# Nanobody substitutions against an ArsR/SmtB family metalloregulator

The target is a bacterial ArsR/SmtB family transcription factor.

Target sequence: MDIDEGHGSRNADKGKASPIAGELEREDVVRRTAELFGVLSDPTRLKIINVLSRAELCVGDIAKTVGASDSAVSHQLRVLRNMKVVEHRREGKMALYSLRDKHIKRILEQGLGHVQE

Starting nanobody, numbered sequentially: DVQLQESGGGSVQAGGSLTLSCTASGLTDSPYIYGWYRQAPGKERELIATIIVESTINYKDSVQGRFIITRDNTGDNTKSTVTLQMNRLKPEDTAVYYCNTRRVETFVSTWGQGTRVTVSS

Folding the sequences together gives this model.
């Protein structure tokens, strides 16, 4: 639900933090958010995210699907994992990759909707 | 442009089986992600099964072991049929089922109009 939560339901006492502590915390959040969008601004990483939004896959299957080498995909997965966009688990000898949460999928779909209008 | 036509929905008693079919036409030689989604009354549409060009298959946990997605490999690259065999159906499987294709290169998605499945106790 993309409702503006600027004035959404909240506890009465959870307003703004102290000016100094709250401002420093907000500046860190802004920086990390900017870094996330920087990671998402690459077409190859977007193709990987697109595929992982629909399936859990190993490196080889991702590479075949997006038309890239295993090494290129592995590099991009490391970038995505470092930014907590993707995660992996072991299934036997394979590492299977998936999106860490549904926020990235929603961002992708919103961006696609915007540019296709 | 891709066009999708679903069929095979209907009503069945719990424990029964149904097979849904989705015929895609207007495909290109590029890879597609094929999926079945469902939307129960009052709930969000959810992805339940995925099949990719190389037959890589994923299922949502709630249907794993009961549903089987397959894709017809006919040699005509402009058409494909994606099938969802639904076994041991439960009342909670009641939903409108949608076929979807997404072109890997362009991210363009096409949706079917949906086919209703009702599972009664």

Nothing here is measured: every structure and every effect on binding is a computed prediction.

## Arg102His/Phe107His

Carrying Arg102His/Phe107His, the nanobody is predicted to attach far less firmly than the starting design, which remains the current lead. In its CDR3, Arg102 hydrogen-bonds to the target's Asn50 and pairs with Glu109, while Phe107 rests against Leu46, Lys47, Asn50, Leu108 and Leu112. The variant has no reliable placement. Histidine is less hydrophobic than phenylalanine and shorter than arginine, so either change could be responsible.

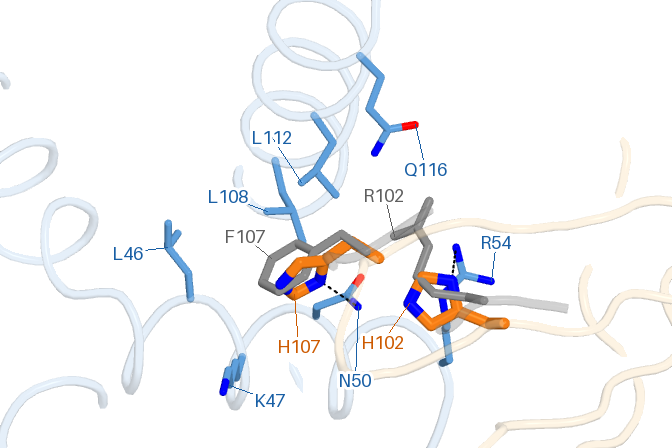
Arg102His/Phe107His near the target's Leu46, Asn50, Arg54 and Leu112, with old side chains gray, new ones orange and target residues blue. Dashes in these pictures mark polar contacts in a single prediction; the text goes by what most predictions agree on, which may be fewer bonds.

## Asn58Lys

Asn58Lys is predicted to weaken binding sharply and is dropped. Asn58 in CDR2 lies against the target's loop residues Ala55 and Glu56, hydrogen-bonding to the Glu56 backbone. Lysine might seem a natural partner for glutamate, but no dependable pose emerges. The backbone bond probably needs a short polar side chain.

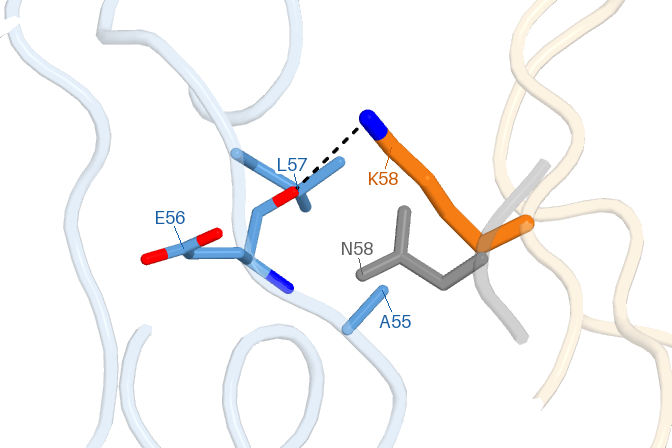
Asn58Lys beside the target's Ala55, Glu56 and Leu57.

## Val53Leu/Phe107Leu

If tested, Val53Leu/Phe107Leu is expected to come out ahead, and it becomes the current lead. Val53 in CDR2 has no consistent contact, whereas the longer leucine reaches the target's Asp61 and Lys64. Leu107 keeps Lys47, Asn50 and Leu112 but gives up Leu46 and Leu108. The added reach may explain the gain, though the two effects cannot be separated.

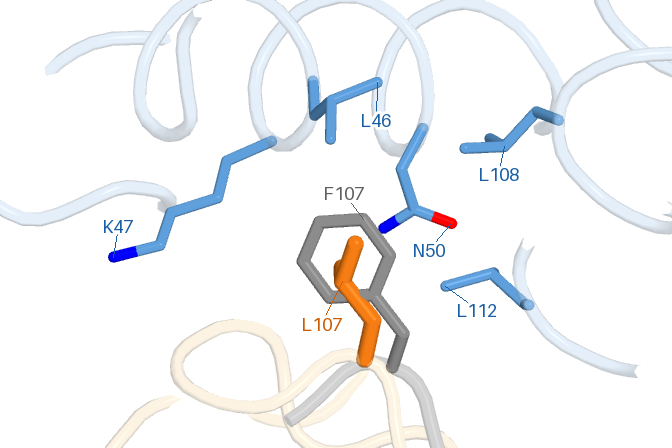
Phe107Leu among the target's Leu46, Lys47, Asn50, Leu108 and Leu112.

## Ser109Arg

The computed verdict on Ser109Arg is a badly impaired binder, so serine stays. In the current lead, this CDR3 residue only grazes the target's Arg54. With arginine there, the complex has no trustworthy arrangement, plausibly because a bulky positive side chain crowds and repels Arg54.

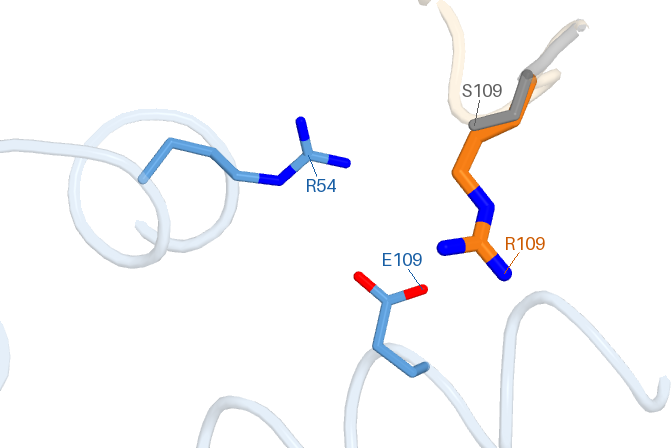
Ser109Arg laid onto the earlier design's pose, with the target's Arg54 and Glu109.

## Thr56Val/Ser109Arg

Following Thr56Val/Ser109Arg, modelled binding is far weaker, and neither substitution is kept. Thr56 in CDR2 normally sits against the target's Leu57, but again the nanobody cannot be placed reliably. Ser109Arg does that alone, so this variant says little about valine.

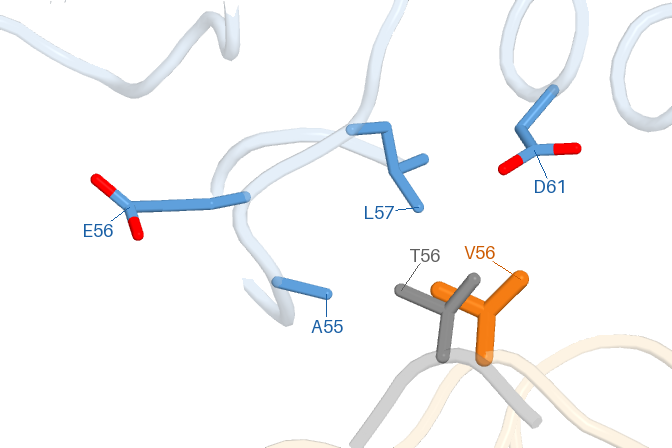
Thr56Val near the target's Ala55, Glu56, Leu57 and Asp61.

## Ser109Gly

With Ser109Gly, the nanobody is expected to hold on much less firmly, so the current lead stands. Glycine loses serine's marginal contact with the target's Arg54, which hardly explains such a large drop. Extra flexibility at the base of CDR3 is one possible cause.

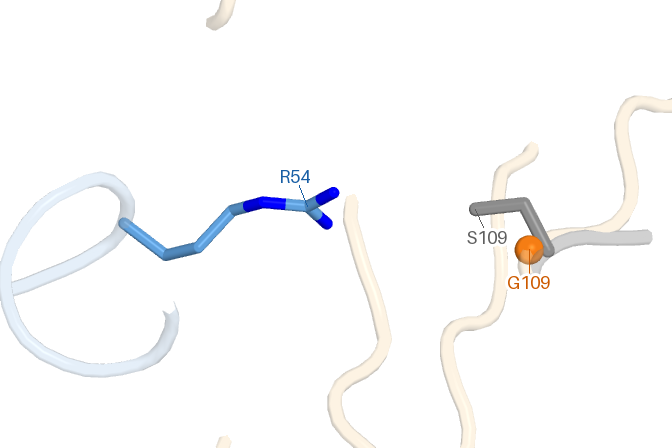
Ser109Gly beside the target's Arg54.

## Arg102Leu

Arg102Leu is predicted to strengthen binding and joins the current lead. Arginine bonds to the target's Asn50 and Glu109, but also puts a positive charge near Arg54. Leucine gives up those bonds and lies against Arg54 instead. Relieving the repulsion while supplying compact hydrophobic surface probably outweighs the loss.

Elsewhere, the nanobody's Ile52, Val104 and Leu107 pick up the target's Ala55, Val51 and Leu46, respectively, while framework Tyr37 loses its hydrogen bond to Arg54.

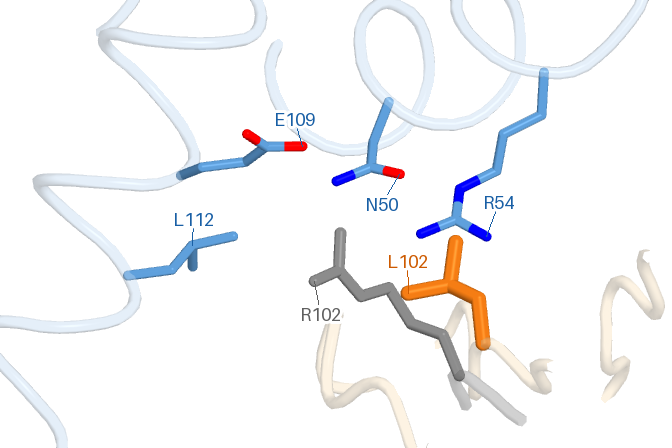
Arg102Leu with the target's Asn50, Arg54, Glu109 and Leu112.

## Pro31Leu/Ile33Phe

Pro31Leu/Ile33Phe, both in CDR1, is expected to fall behind the current lead and is set aside. Leu31 touches the target's Thr65 as proline does, and Phe33 adds Ala55 to isoleucine's contacts with Val51 and Arg54. However, the nanobody's Ile52 loses the target's Ala55 and Leu57, and its Val104 loses Val66. The extra bulk may be displacing useful neighbors.

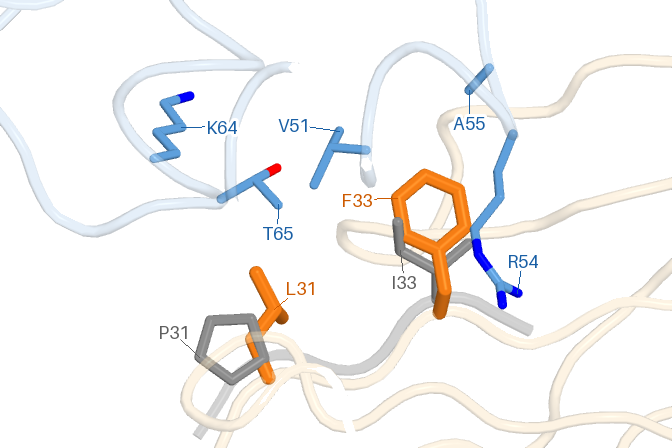
Pro31Leu/Ile33Phe near the target's Val51, Arg54, Ala55 and Thr65.

## Ile52Thr/Leu53Val

For Ile52Thr/Leu53Val, the predicted verdict is a poorer binder, and the current lead is unchanged. Thr52 keeps the target's Leu57 but loses Ala55, while Val53 trades Asp61 and Lys64 for Thr65. The nanobody's Glu54 gains a salt bridge to the target's Lys64, but framework Glu44 loses one to Arg106. Added polarity at 52 or shorter reach at 53 could be the cost.

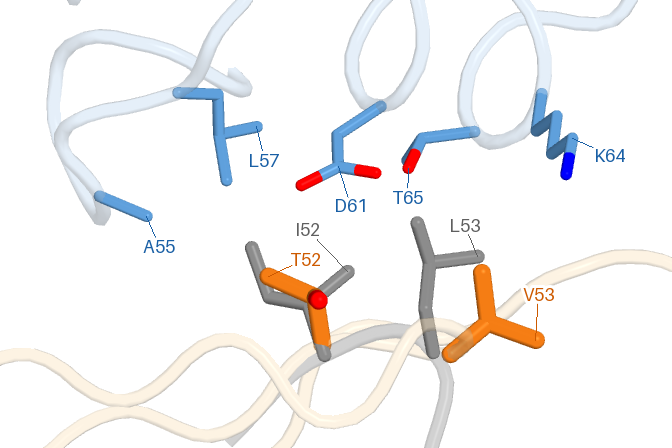
Ile52Thr/Leu53Val with the target's Ala55, Leu57, Asp61, Lys64 and Thr65.

## Asn100Met

After Asn100Met, predicted binding is weaker, so asparagine stays. Asn100 in CDR3 hydrogen-bonds to the target's Arg54, which methionine only brushes. The nanobody's Tyr37 regains its bond to that arginine, apparently without making up for the missing amide.

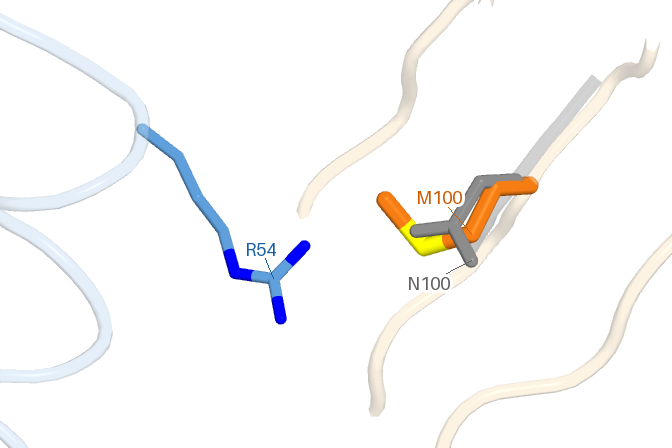
Asn100Met beside the target's Arg54.

## Ile33Val/Ile52Val

Carrying Ile33Val/Ile52Val, the nanobody is predicted to attach more firmly, and this becomes the current lead. Val33 keeps the target's Arg54 and releases Val51. Val52 keeps Leu57 and exchanges Ala55 for Thr65. The contacts offer no obvious explanation, though trimming a carbon from each side chain may ease the fit while preserving hydrophobic character.

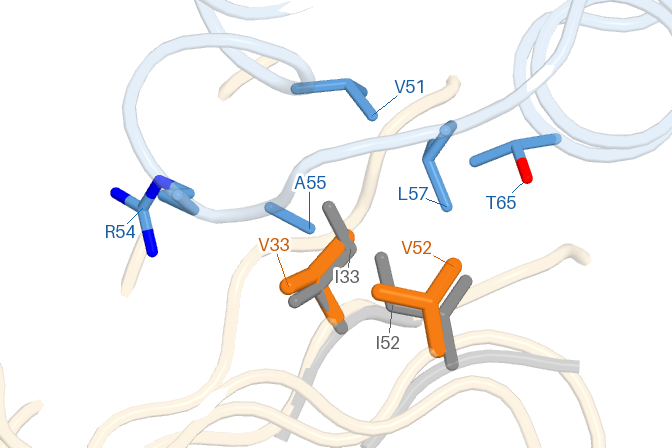
Ile33Val/Ile52Val near the target's Val51, Arg54, Ala55, Leu57 and Thr65.

## Thr50Ile/Asn100Tyr

Thr50Ile/Asn100Tyr weakens computed binding and is not retained. Thr50 in CDR2 both touches the target's Arg54 and hydrogen-bonds to its backbone, and isoleucine preserves only the touch. Tyr100 still bonds to Arg54 and also leans on it, but the nanobody's Val33 and Leu102 lose that residue, and its Glu44 loses the target's Arg106. The missing hydroxyl, crowding by the ring, or both may be at fault.

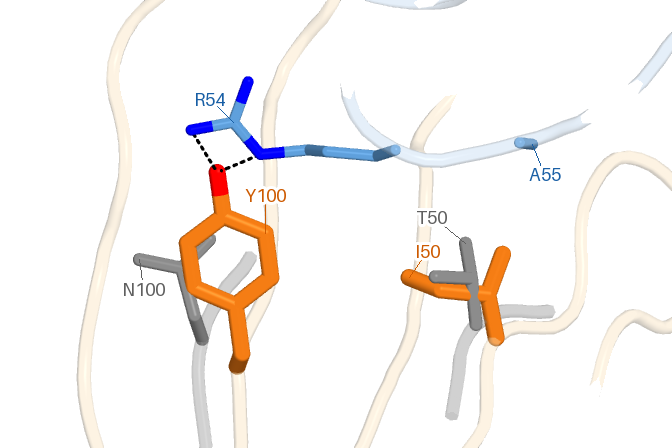
Thr50Ile/Asn100Tyr with the target's Arg54 and Ala55.

## Leu102Tyr

In a test, Leu102Tyr would be expected to trail the current lead, so leucine stays. Both side chains contact the target's Asn50 and Arg54. With tyrosine, the nanobody's Ser109 gains a hydrogen bond to Arg54, but its Leu107 loses Asn50 and its Glu44 loses Arg106. The larger ring seems to disturb the surrounding fit.

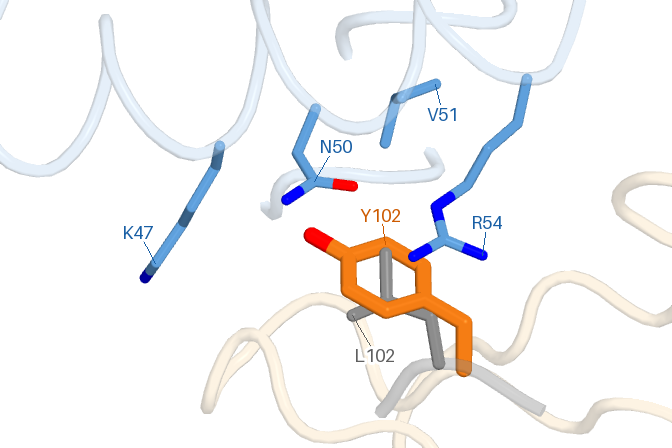
Leu102Tyr among the target's Lys47, Asn50, Val51 and Arg54.

## Thr56Val

The modelled verdict on Thr56Val alone is a roughly equivalent binder, and the current lead keeps threonine. Thr56 now touches the target's Leu57 and hydrogen-bonds to Asp61. Valine, similar in shape, keeps only Leu57, suggesting that the bond adds little.

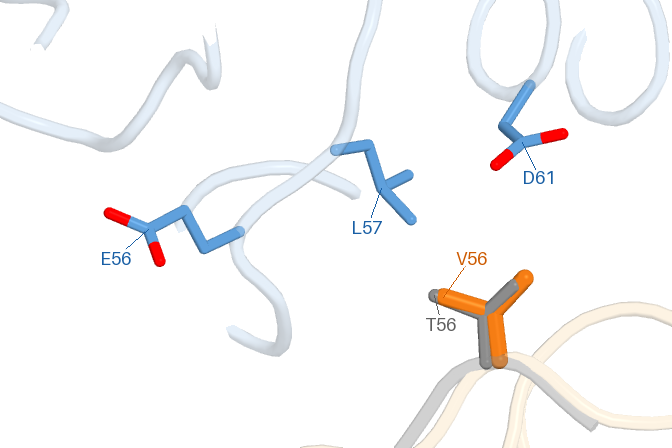
Thr56Val beside the target's Glu56, Leu57 and Asp61.

## Thr50Asn/Leu107Ser

Following Thr50Asn/Leu107Ser, the nanobody is predicted to bind far more weakly, and the pair is dropped. Its Asn50 preserves the bond to the target's Arg54 backbone but loses threonine's packing there. Ser107 retains the target's Leu112 while losing Leu46, Lys47 and Asn50. The nanobody's Leu53 gains the target's Thr65, but both substitutions remove nonpolar contact, which likely matters more.

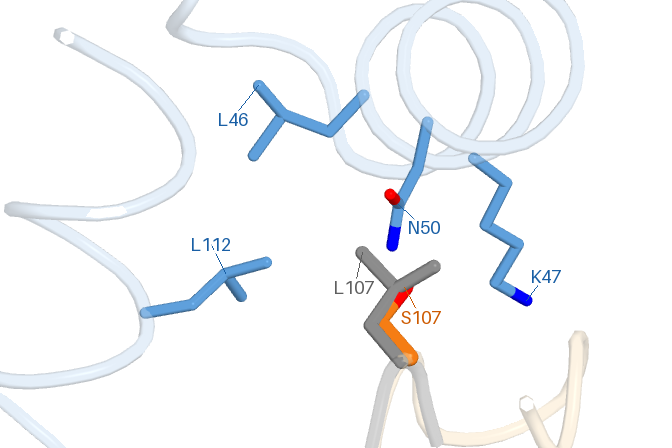
Leu107Ser with the target's Leu46, Lys47, Asn50 and Leu112.

## Pro31Thr

With Pro31Thr, the nanobody is expected to attach about as firmly as before, so proline stays. Both residues touch the target's Thr65, suggesting that the proline ring is not essential here.

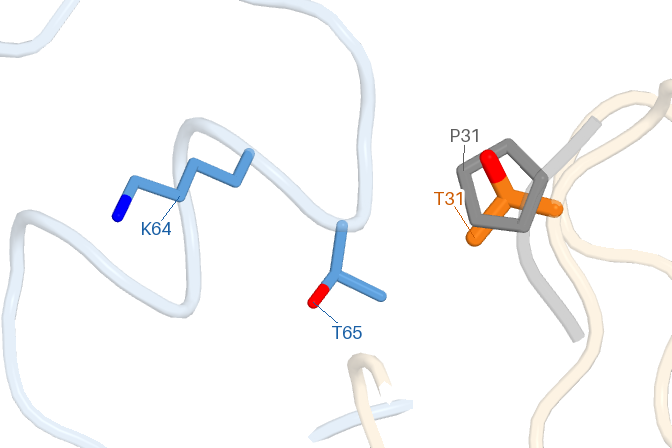
Pro31Thr near the target's Lys64 and Thr65.

## Leu107His/Ser109Asn

Leu107His/Ser109Asn is predicted to weaken binding and is not carried forward. His107 keeps the target's Leu46, Lys47 and Leu112, and hydrogen-bonds to Asn50 where leucine simply rests on it. Asn109 bonds to the target's Arg54, and the nanobody's Glu105 gains a salt bridge to Lys47. These gains do not explain the decline, although polar groups pay a price for shedding water that new bonds may not repay.

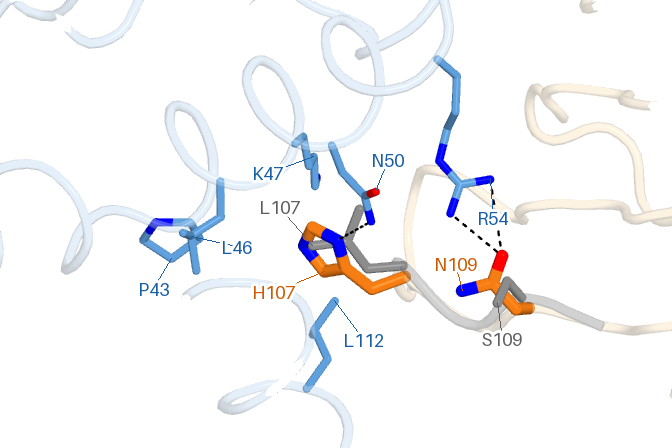
Leu107His/Ser109Asn near the target's Leu46, Lys47, Asn50, Arg54 and Leu112.

## The final design and what the target favors

The best design overall carries Ile33Val/Ile52Val/Val53Leu/Arg102Leu/Phe107Leu. It has a confidently modelled interface and is predicted to bind far better than the starting nanobody.

Final sequence: DVQLQESGGGSVQAGGSLTLSCTASGLTDSPYVYGWYRQAPGKERELIATIVLESTINYKDSVQGRFIITRDNTGDNTKSTVTLQMNRLKPEDTAVYYCNTLRVETLVSTWGQGTRVTVSS

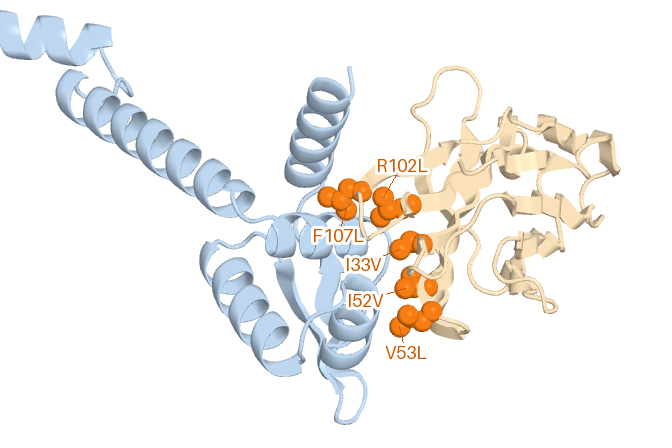
The whole final complex, with the target pale blue, the nanobody pale orange and side chains that differ from the start as orange spheres.

The predictions favor a close, uncharged setting for the target's Arg54. The nanobody's Val33, Leu47, Thr50 and Leu102 surround it, while Thr50 and Asn100 supply hydrogen bonds. Leucine is preferred to arginine or tyrosine at 102, and serine to arginine or glycine at 109.

Along the target's helices, they favor moderate aliphatic side chains: the nanobody's Leu107 against Leu46, Lys47, Asn50 and Leu112, and its Val104 against Val51, Thr65 and Val66. In CDR2, Val52 covers the target's Leu57 and Thr65, Leu53 reaches Asp61 and Lys64, and Asn58 bonds to the Glu56 backbone. Nanobody positions 31 and 56 tolerate the similarly sized replacements tried.

The predictions argue against positive charge beside the target's Arg54, lysine at nanobody position 58, and losing the hydrogen bond at 100. More tentatively, since these changes come paired with others, they disfavor bulk at 33, replacing Thr50, and polar side chains at 52 or 107.